# Mutating a minibinder against a Klebsiella BapA/Bap/LapF family protein

The target is the BapA/Bap/LapF family prefix-like domain-containing protein from Klebsiella pneumoniae.

Target sequence: MKNINITAKDTGVKYTVDGNLVNLNTQSVVVLHIKREDISSFSRQGNDLVLKINDGSTLTLKDFFVNDANGHHSDLVLQDDDSGALWWLEGAGTSDAHYSLISDI

Starting binder: SDSELVGKIEAGDLEIDIYRRRSGELFAIIREKSSGEEFEPRLMRREAHLFRLFQKLGALAILLALIRRLARRFRRWRRRRRQ

Computed backbone of the complex, before any changes:
């Protein structure tokens, strides 16, 4: 996957990566440039969030569920590049996982 | 275009875009957002090593080390220009 946008919450540093394995070294906001319908499934694997993409590929966000000092884990946003819509993943790793439309990050 | 954008970094008031020439040489465009000043250094050997290692390992600590080195070069370059 290309153009994965990451903001490290503790420093505010923003950077981009390409790949199918992303190592989140600190609590981060991750933006993917894909649509909600492009993801076939999510799963939690220990501290990692694993996305299965409809093309048969996977994306692993390592340490996504590692909490900061305040008990907050990382966040995932899907940016639909056709519409500009931002979909925030709520309840990641739980049975209540769902998307909320947001106006900005 | 003879170069490819291979990294985009934003740290505070600095935007750092890293490019690779067809030769494999790495350079950066470092822009201060508040002033619009830009500096286009070639990456020194250690800086290129840090960036390539960051691409391989994804370790934020390595990226921060690179950012600190490039920020120091930007500030030194800017200071010389303002004299």
């Amino acid at each position: 996957m290309k153009n994965i946008n990451i903001t490290a919450k503790d420093t505010g540093v923003k950077y981009t990566v390409d790949g199918n394995l992303v190592n989140l070294n600190t609590q981060s906001v991750v933006v993917l440039h894909i649509k909600r319908e492009d993801i076939s499934s999510f799963s939690r694997q220990g501290n990692d969030l694993v996305l299965k993409i409809n093309d048969g590929s996977t994306l692993t966000l390592k340490d996504f569920f590692v909490n900061d000092a305040n008990g907050h884990h990382s966040d995932l946003v899907l940016q639909d590049d056709d519409s500009g819509a931002l979909w925030w993943l709520e309840g990641a790793g739980t049975s209540d996982a769902h998307y909320s439309l947001i106006s900005d990050i | 275009s003879d170069s490819e954008l291979v990294g985009k970094i934003e740290a505070g008031d600095l935007e750092i875009d890293i490019y690779r020439r067809r030769s494999g040489e790495l350079f950066a465009i470092i822009r201060e957002k508040s002033s619009g000043e830009e500096f286009e250094p070639r990456l020194m050997r250690r800086e290129a090593h840090l960036f390539r290692l960051f691409q391989k390992l994804g370790a934020l600590a390595i990226l921060l080390a690179l950012i600190r080195r490039l920020a120091r070069r930007f500030r030194r370059w800017r200071r010389r220009r303002r004299q």

All structures and binding effects here are computed, and experiments would be needed to confirm them.

## Round 1: L60P

L60P is predicted to destabilize the complex severely. In the binder's second helix, L60 rests against target N25 and T26; with proline there, no reliable binding arrangement emerges. Proline has less reach and no backbone NH, either of which could disturb the fit. The starting design remains the current lead.

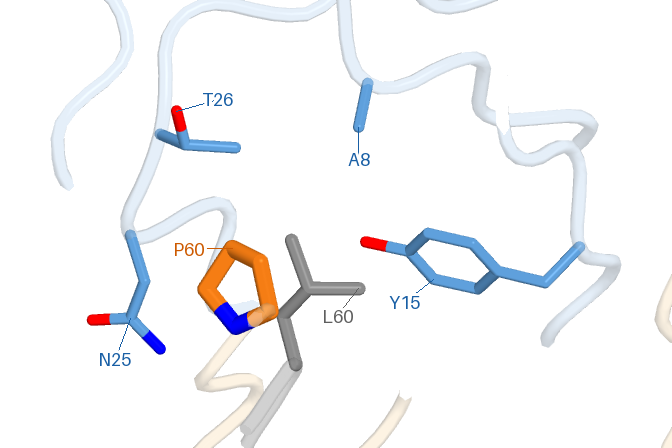
L60P near target Y15, N25 and T26, with the old side chain gray, the new one orange and target residues blue. Dashes in these pictures mark polar contacts in a single prediction; a bond that most other predictions lack is treated as absent in the text.

## Round 2: E10Y

With E10Y, predicted affinity is lower. E10, on the binder's first strand, lies against target K14, and their backbones share a hydrogen bond. The mutant's placement is uncertain, perhaps because a neutral ring suits the positive lysine less well than glutamate does. E10 stays.

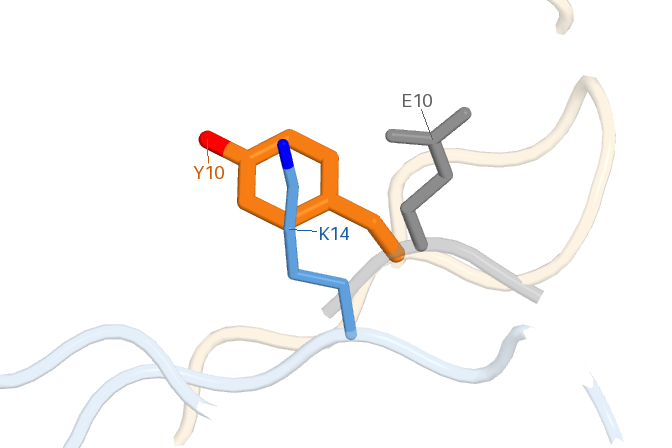
E10Y beside target K14.

## Round 3: L57Q and L63F

Together, L57Q and L63F are computed to be highly unfavorable. Binder L57, in the first helix, grazes target N23, while L63, in the second, sits against target Y15. The mutant has no dependable docking position and is dropped. A rigid phenyl ring may crowd Y15, but the two effects cannot be separated.

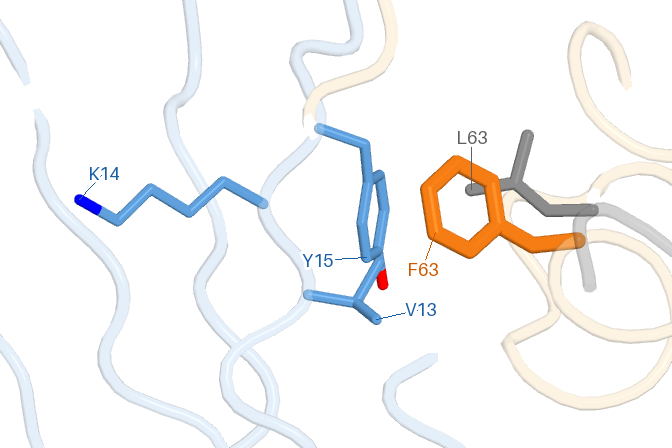
L63F beside target V13, K14 and Y15.

## Round 4: A11L and L63K

A11L with L63K sharply reduces predicted binding. In the current lead, A11 on the first strand lightly touches target V13, and L63 meets target Y15. The mutant cannot be placed with confidence and is discarded. Burying a charge at binder position 63 could be costly, as could extra bulk at 11.

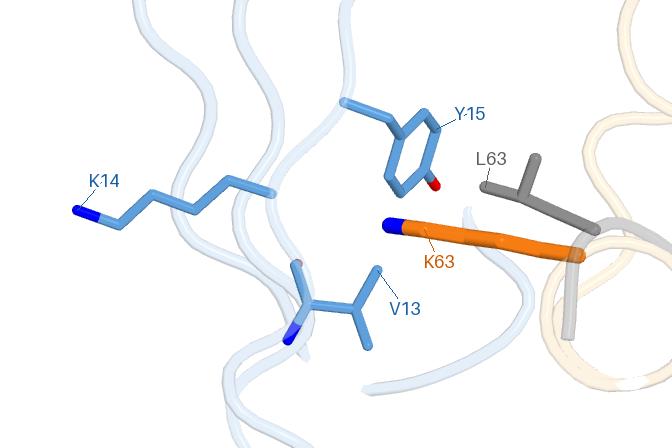
L63K, laid onto the earlier design's pose, with target V13, K14 and Y15.

## Round 5: K8V, A59L and L60S

The combination of K8V, A59L and L60S is predicted to be very harmful. Binder K8 pairs its backbone with target T16, loop residue A59 skims target N25, and L60 leans on target N25 and T26. No convincing complex is modelled afterward. Small, polar serine may fail to replace leucine's packing, though the other mutations could contribute. None is kept.

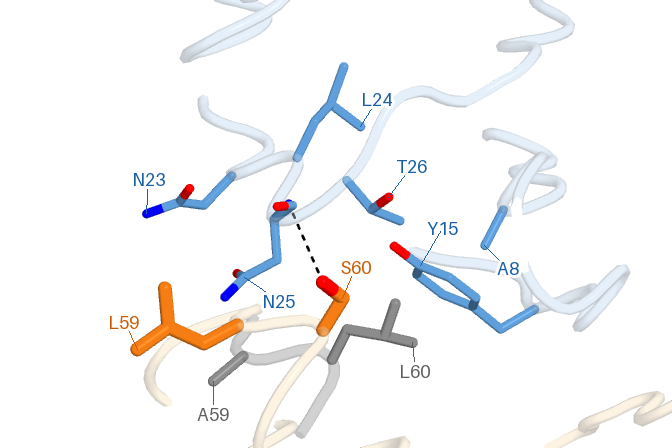
L60S and A59L near target Y15, N23, N25 and T26.

## Round 6: F54L

Predicted affinity is much lower with F54L. From the binder's first helix, F54 covers target Y15 and V17, and replacing it leaves the binding mode unresolved. Leucine is also hydrophobic, so the ring's size and flat shape probably matter. F54 is retained.

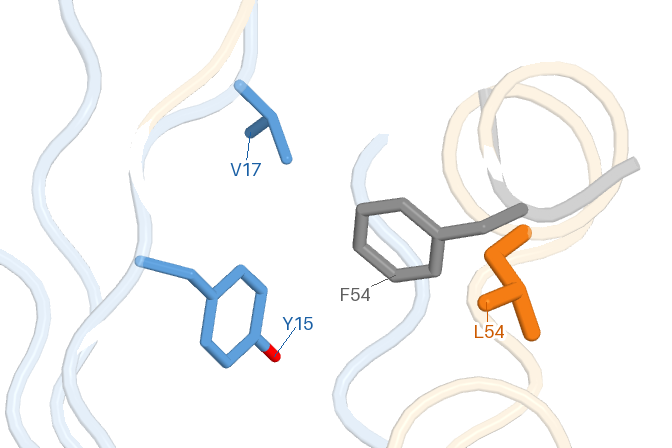
F54L, superimposed on the earlier design's pose, with target Y15 and V17.

## Round 7: L64E

L64E leaves predicted binding essentially unchanged. This position in the binder's second helix trades a glancing contact with target V13 for one with target T11. It appears peripheral enough to tolerate a charge. With no clear gain, the starting design is still the current lead.

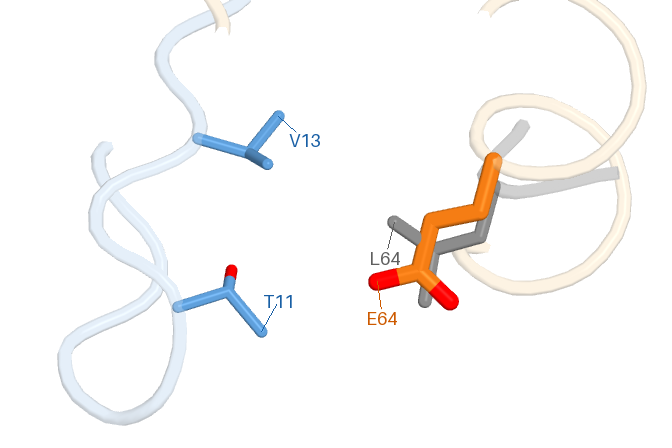
L64E near target T11 and V13.

## Round 8: G7L and K8M

G7L and K8M together are predicted to stabilize the complex. On the binder's first strand, G7 has no persistent target contact, whereas L7 brushes target T16. M8 preserves the backbone pairing with T16, adds hydrogen bonding from its own backbone, and packs against that threonine.

Methionine's flexible, nonpolar chain may suit threonine's methyl group, and replacing glycine may steady the strand. Neither mutation is tested alone, and both enter the current lead.

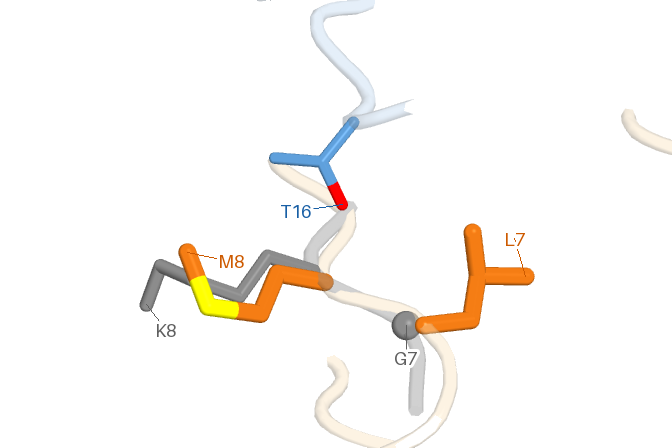
K8M and G7L beside target T16.

## Round 9: M8K, E10D and L60P

Combining M8K, E10D and L60P is computed to be unfavorable. Binder K8 and D10 keep their backbone bonds to target T16 and K14, respectively, but lose the packing there. L60 contacts target Y15, N25 and T26 and hydrogen bonds through its backbone to N25; P60 instead lies against target A8 and T26, without that bond.

Elsewhere, binder L7 gains packing with target Y15, binder L63 with target V13, and the backbone of binder L57 bonds to target N25. The interface seems able to rearrange around proline in this setting, but the gains apparently fall short of the losses. The current lead stands.

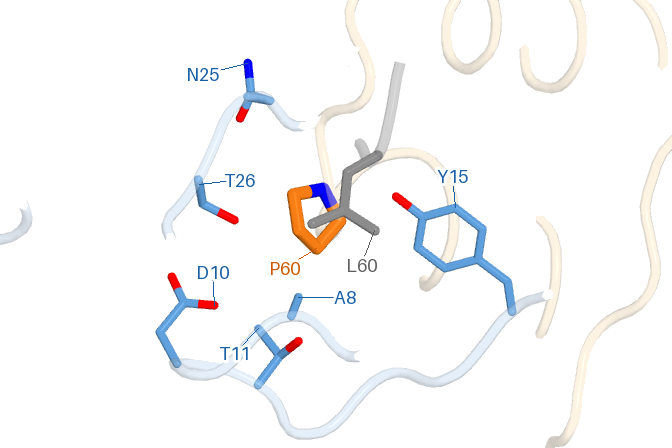
L60P with nearby target residues, including A8, Y15, N25 and T26.

## Round 10: L7Q, M8H and E10W

With L7Q, M8H and E10W, predicted binding is greatly reduced. These binder positions run alongside target T16 and K14, and the mutant finds no well-defined position on the target. Tryptophan, like tyrosine earlier, may be a poor substitute for glutamate beside K14, although the changes at 7 and 8 cloud that inference. All are set aside.

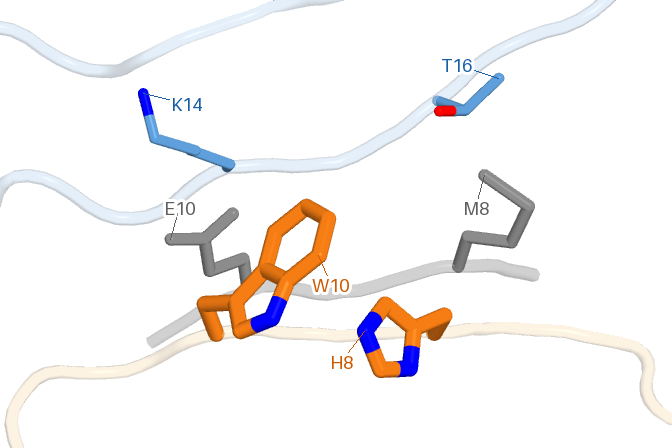
E10W and M8H beside target K14 and T16.

## Round 11: L63Q

On its own, L63Q is predicted to destabilize the complex strongly. Binder L63 nestles against target Y15, while the glutamine version yields no trustworthy pose. Along with the phenylalanine and lysine variants, which carry other mutations too, this suggests a need for a nonpolar side chain of about leucine's shape. L63 stays.

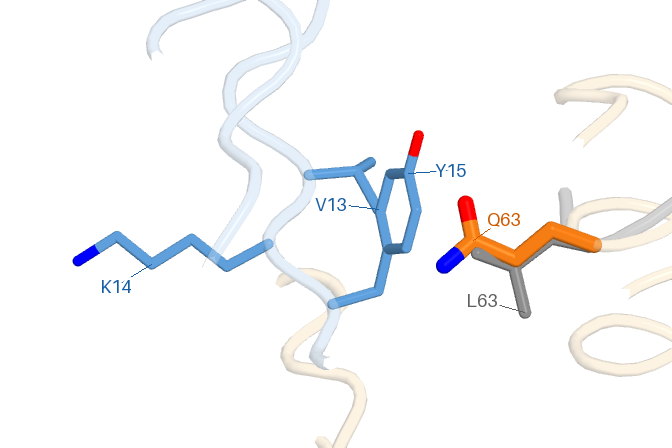
L63Q next to target V13, K14 and Y15.

## Round 12: R68A

R68A raises predicted affinity. Neither arginine nor alanine at this position in the binder's second helix makes lasting contact with the target, so contacts do not explain the result. Alanine might stabilize the helix or ease repulsion among its many arginines. R68A joins G7L and K8M in the current lead.

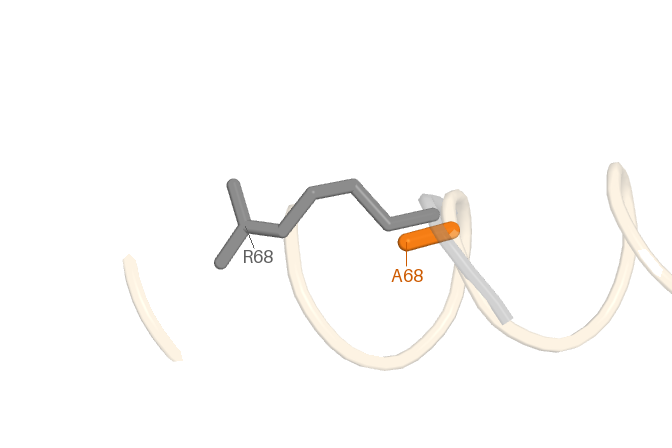
R68A, with no target residue close enough to be drawn.

## Round 13: A11P, F54Y and A59R

The set A11P, F54Y and A59R is computed to be very unfavorable. In the current lead, F54 presses on target Y15, while A11 and A59 only just reach target V13 and N25. The mutant's docking is unreliable. Proline could distort the strand, tyrosine could bury a hydroxyl, or arginine could crowd the loop. None is carried forward.

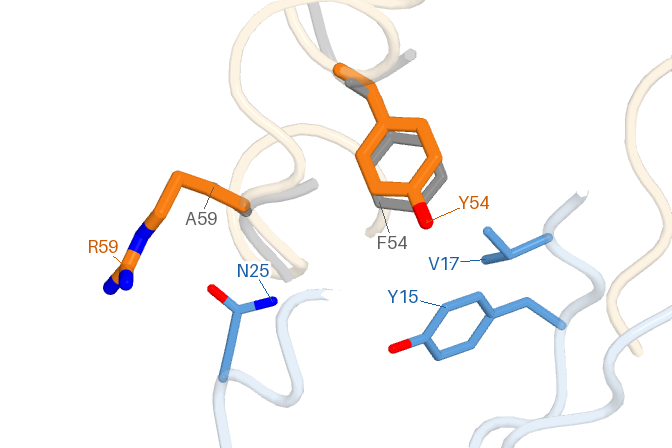
F54Y and A59R, laid onto the earlier design's pose, with target Y15, V17 and N25.

## Round 14: E4P and L57I

Pairing E4P with L57I gives far lower predicted affinity. Binder E4, on the first strand, has no consistent target partner, and the backbone of L57 now bonds to target N23. No credible bound arrangement survives the mutations. Proline may disrupt the binder's own sheet, although isoleucine's part is unknown. The current lead is unchanged.

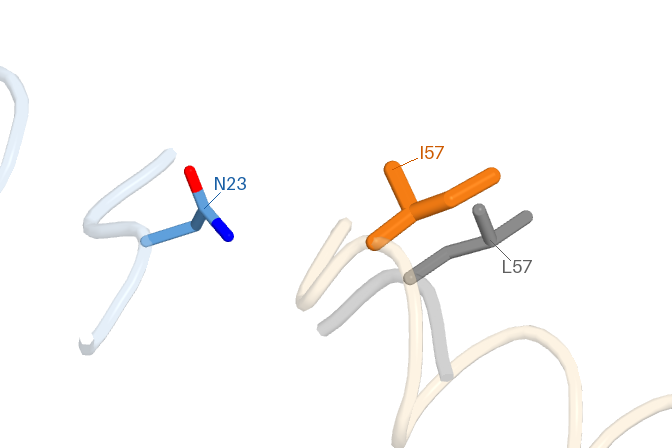
L57I beside target N23.

## Round 15: M8K, L57T and G58Q

With M8K, L57T and G58Q, predicted binding is greatly improved. In the binder's loop, G58 offers only a backbone hydrogen bond to target N25. Q58 keeps it, settles against target V17, V22 and N23, and hydrogen bonds to the backbones of target L21 and N23. Glutamine's amide can both donate and accept hydrogen bonds, which suits an exposed strand edge.

Binder T57 preserves the backbone bond to target N23, and the backbone of binder L60 picks up one to target N25. Binder K8 gives up methionine's packing but retains the hydrogen bonding with target T16. The new contacts make Q58 a plausible source of the gain, though no variant isolates it. All three mutations pass into the current lead.

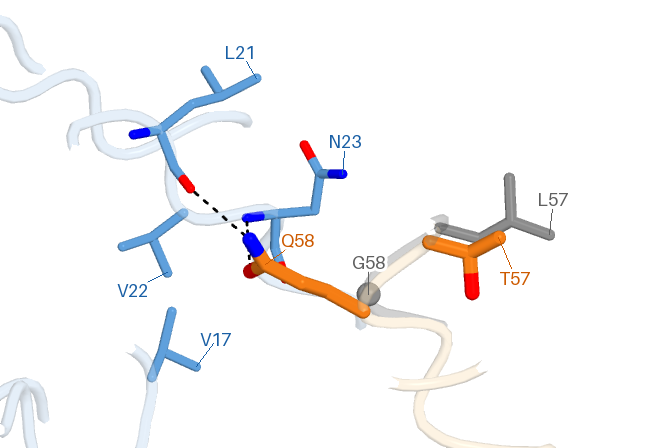
G58Q and L57T with target V17, L21, V22 and N23.

## Round 16: E4D, L7F and K8I

E4D, L7F and K8I are jointly predicted to be very harmful. Binder position 4 loses a faint contact with target K2. Binder L7 grazes target Y15 and T16, whereas F7 lies firmly against Y15, as L60 now also does. Binder I8, however, loses the hydrogen bonds to target T16 and merely skims K14, Y15 and T16. Weakened strand pairing probably outweighs the added packing, whichever mutation causes it. The variant is dropped.

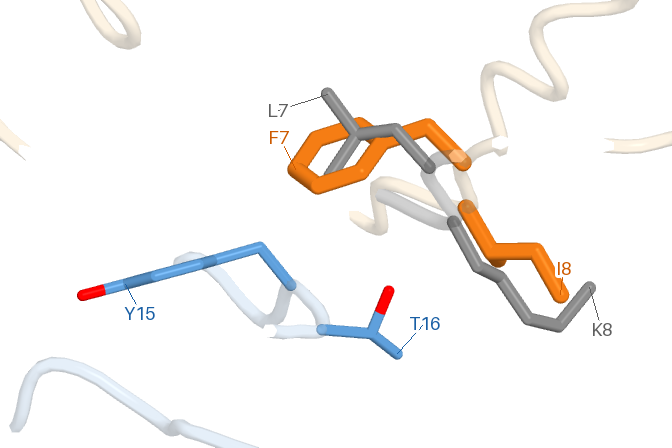
K8I and L7F beside target Y15 and T16.

## The final design

The best design comes from round 15. It carries G7L, L57T, G58Q and R68A, with lysine restored at position 8, and its predicted affinity is much higher than the starting binder's. Its interface is modelled with confidence.

Final binder: SDSELVLKIEAGDLEIDIYRRRSGELFAIIREKSSGEEFEPRLMRREAHLFRLFQKTQALAILLALIARLARRFRRWRRRRRQ

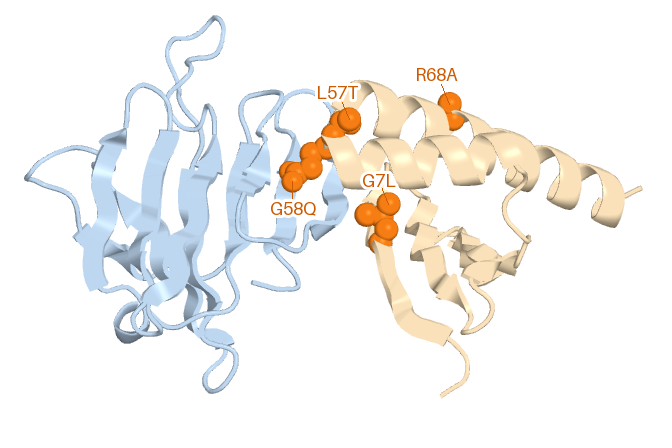
The whole final complex, with the target pale blue, the binder pale orange and side chains that differ from the start as orange spheres.

## What this target wants from a binder

The predictions favor a binder strand whose backbone pairs with target T16 and K14 through positions 8 and 10. Lysine or methionine at 8 supports this pairing, and glutamate is preferred at 10. They also favor well-fitted nonpolar side chains: binder F54 and L63 against target Y15, and binder L60 against target N25. The best model adds glutamine at binder position 58, reaching the target backbone at L21 and N23, while the binder backbone at 57, 58 and 60 bonds to target N23 or N25.

Single mutations argue against tyrosine at binder position 10, a smaller aliphatic residue at 54, proline at 60 and a polar residue at 63. Combined mutations suggest, less directly, avoiding proline in the first strand and any extra packing that comes at the expense of strand pairing.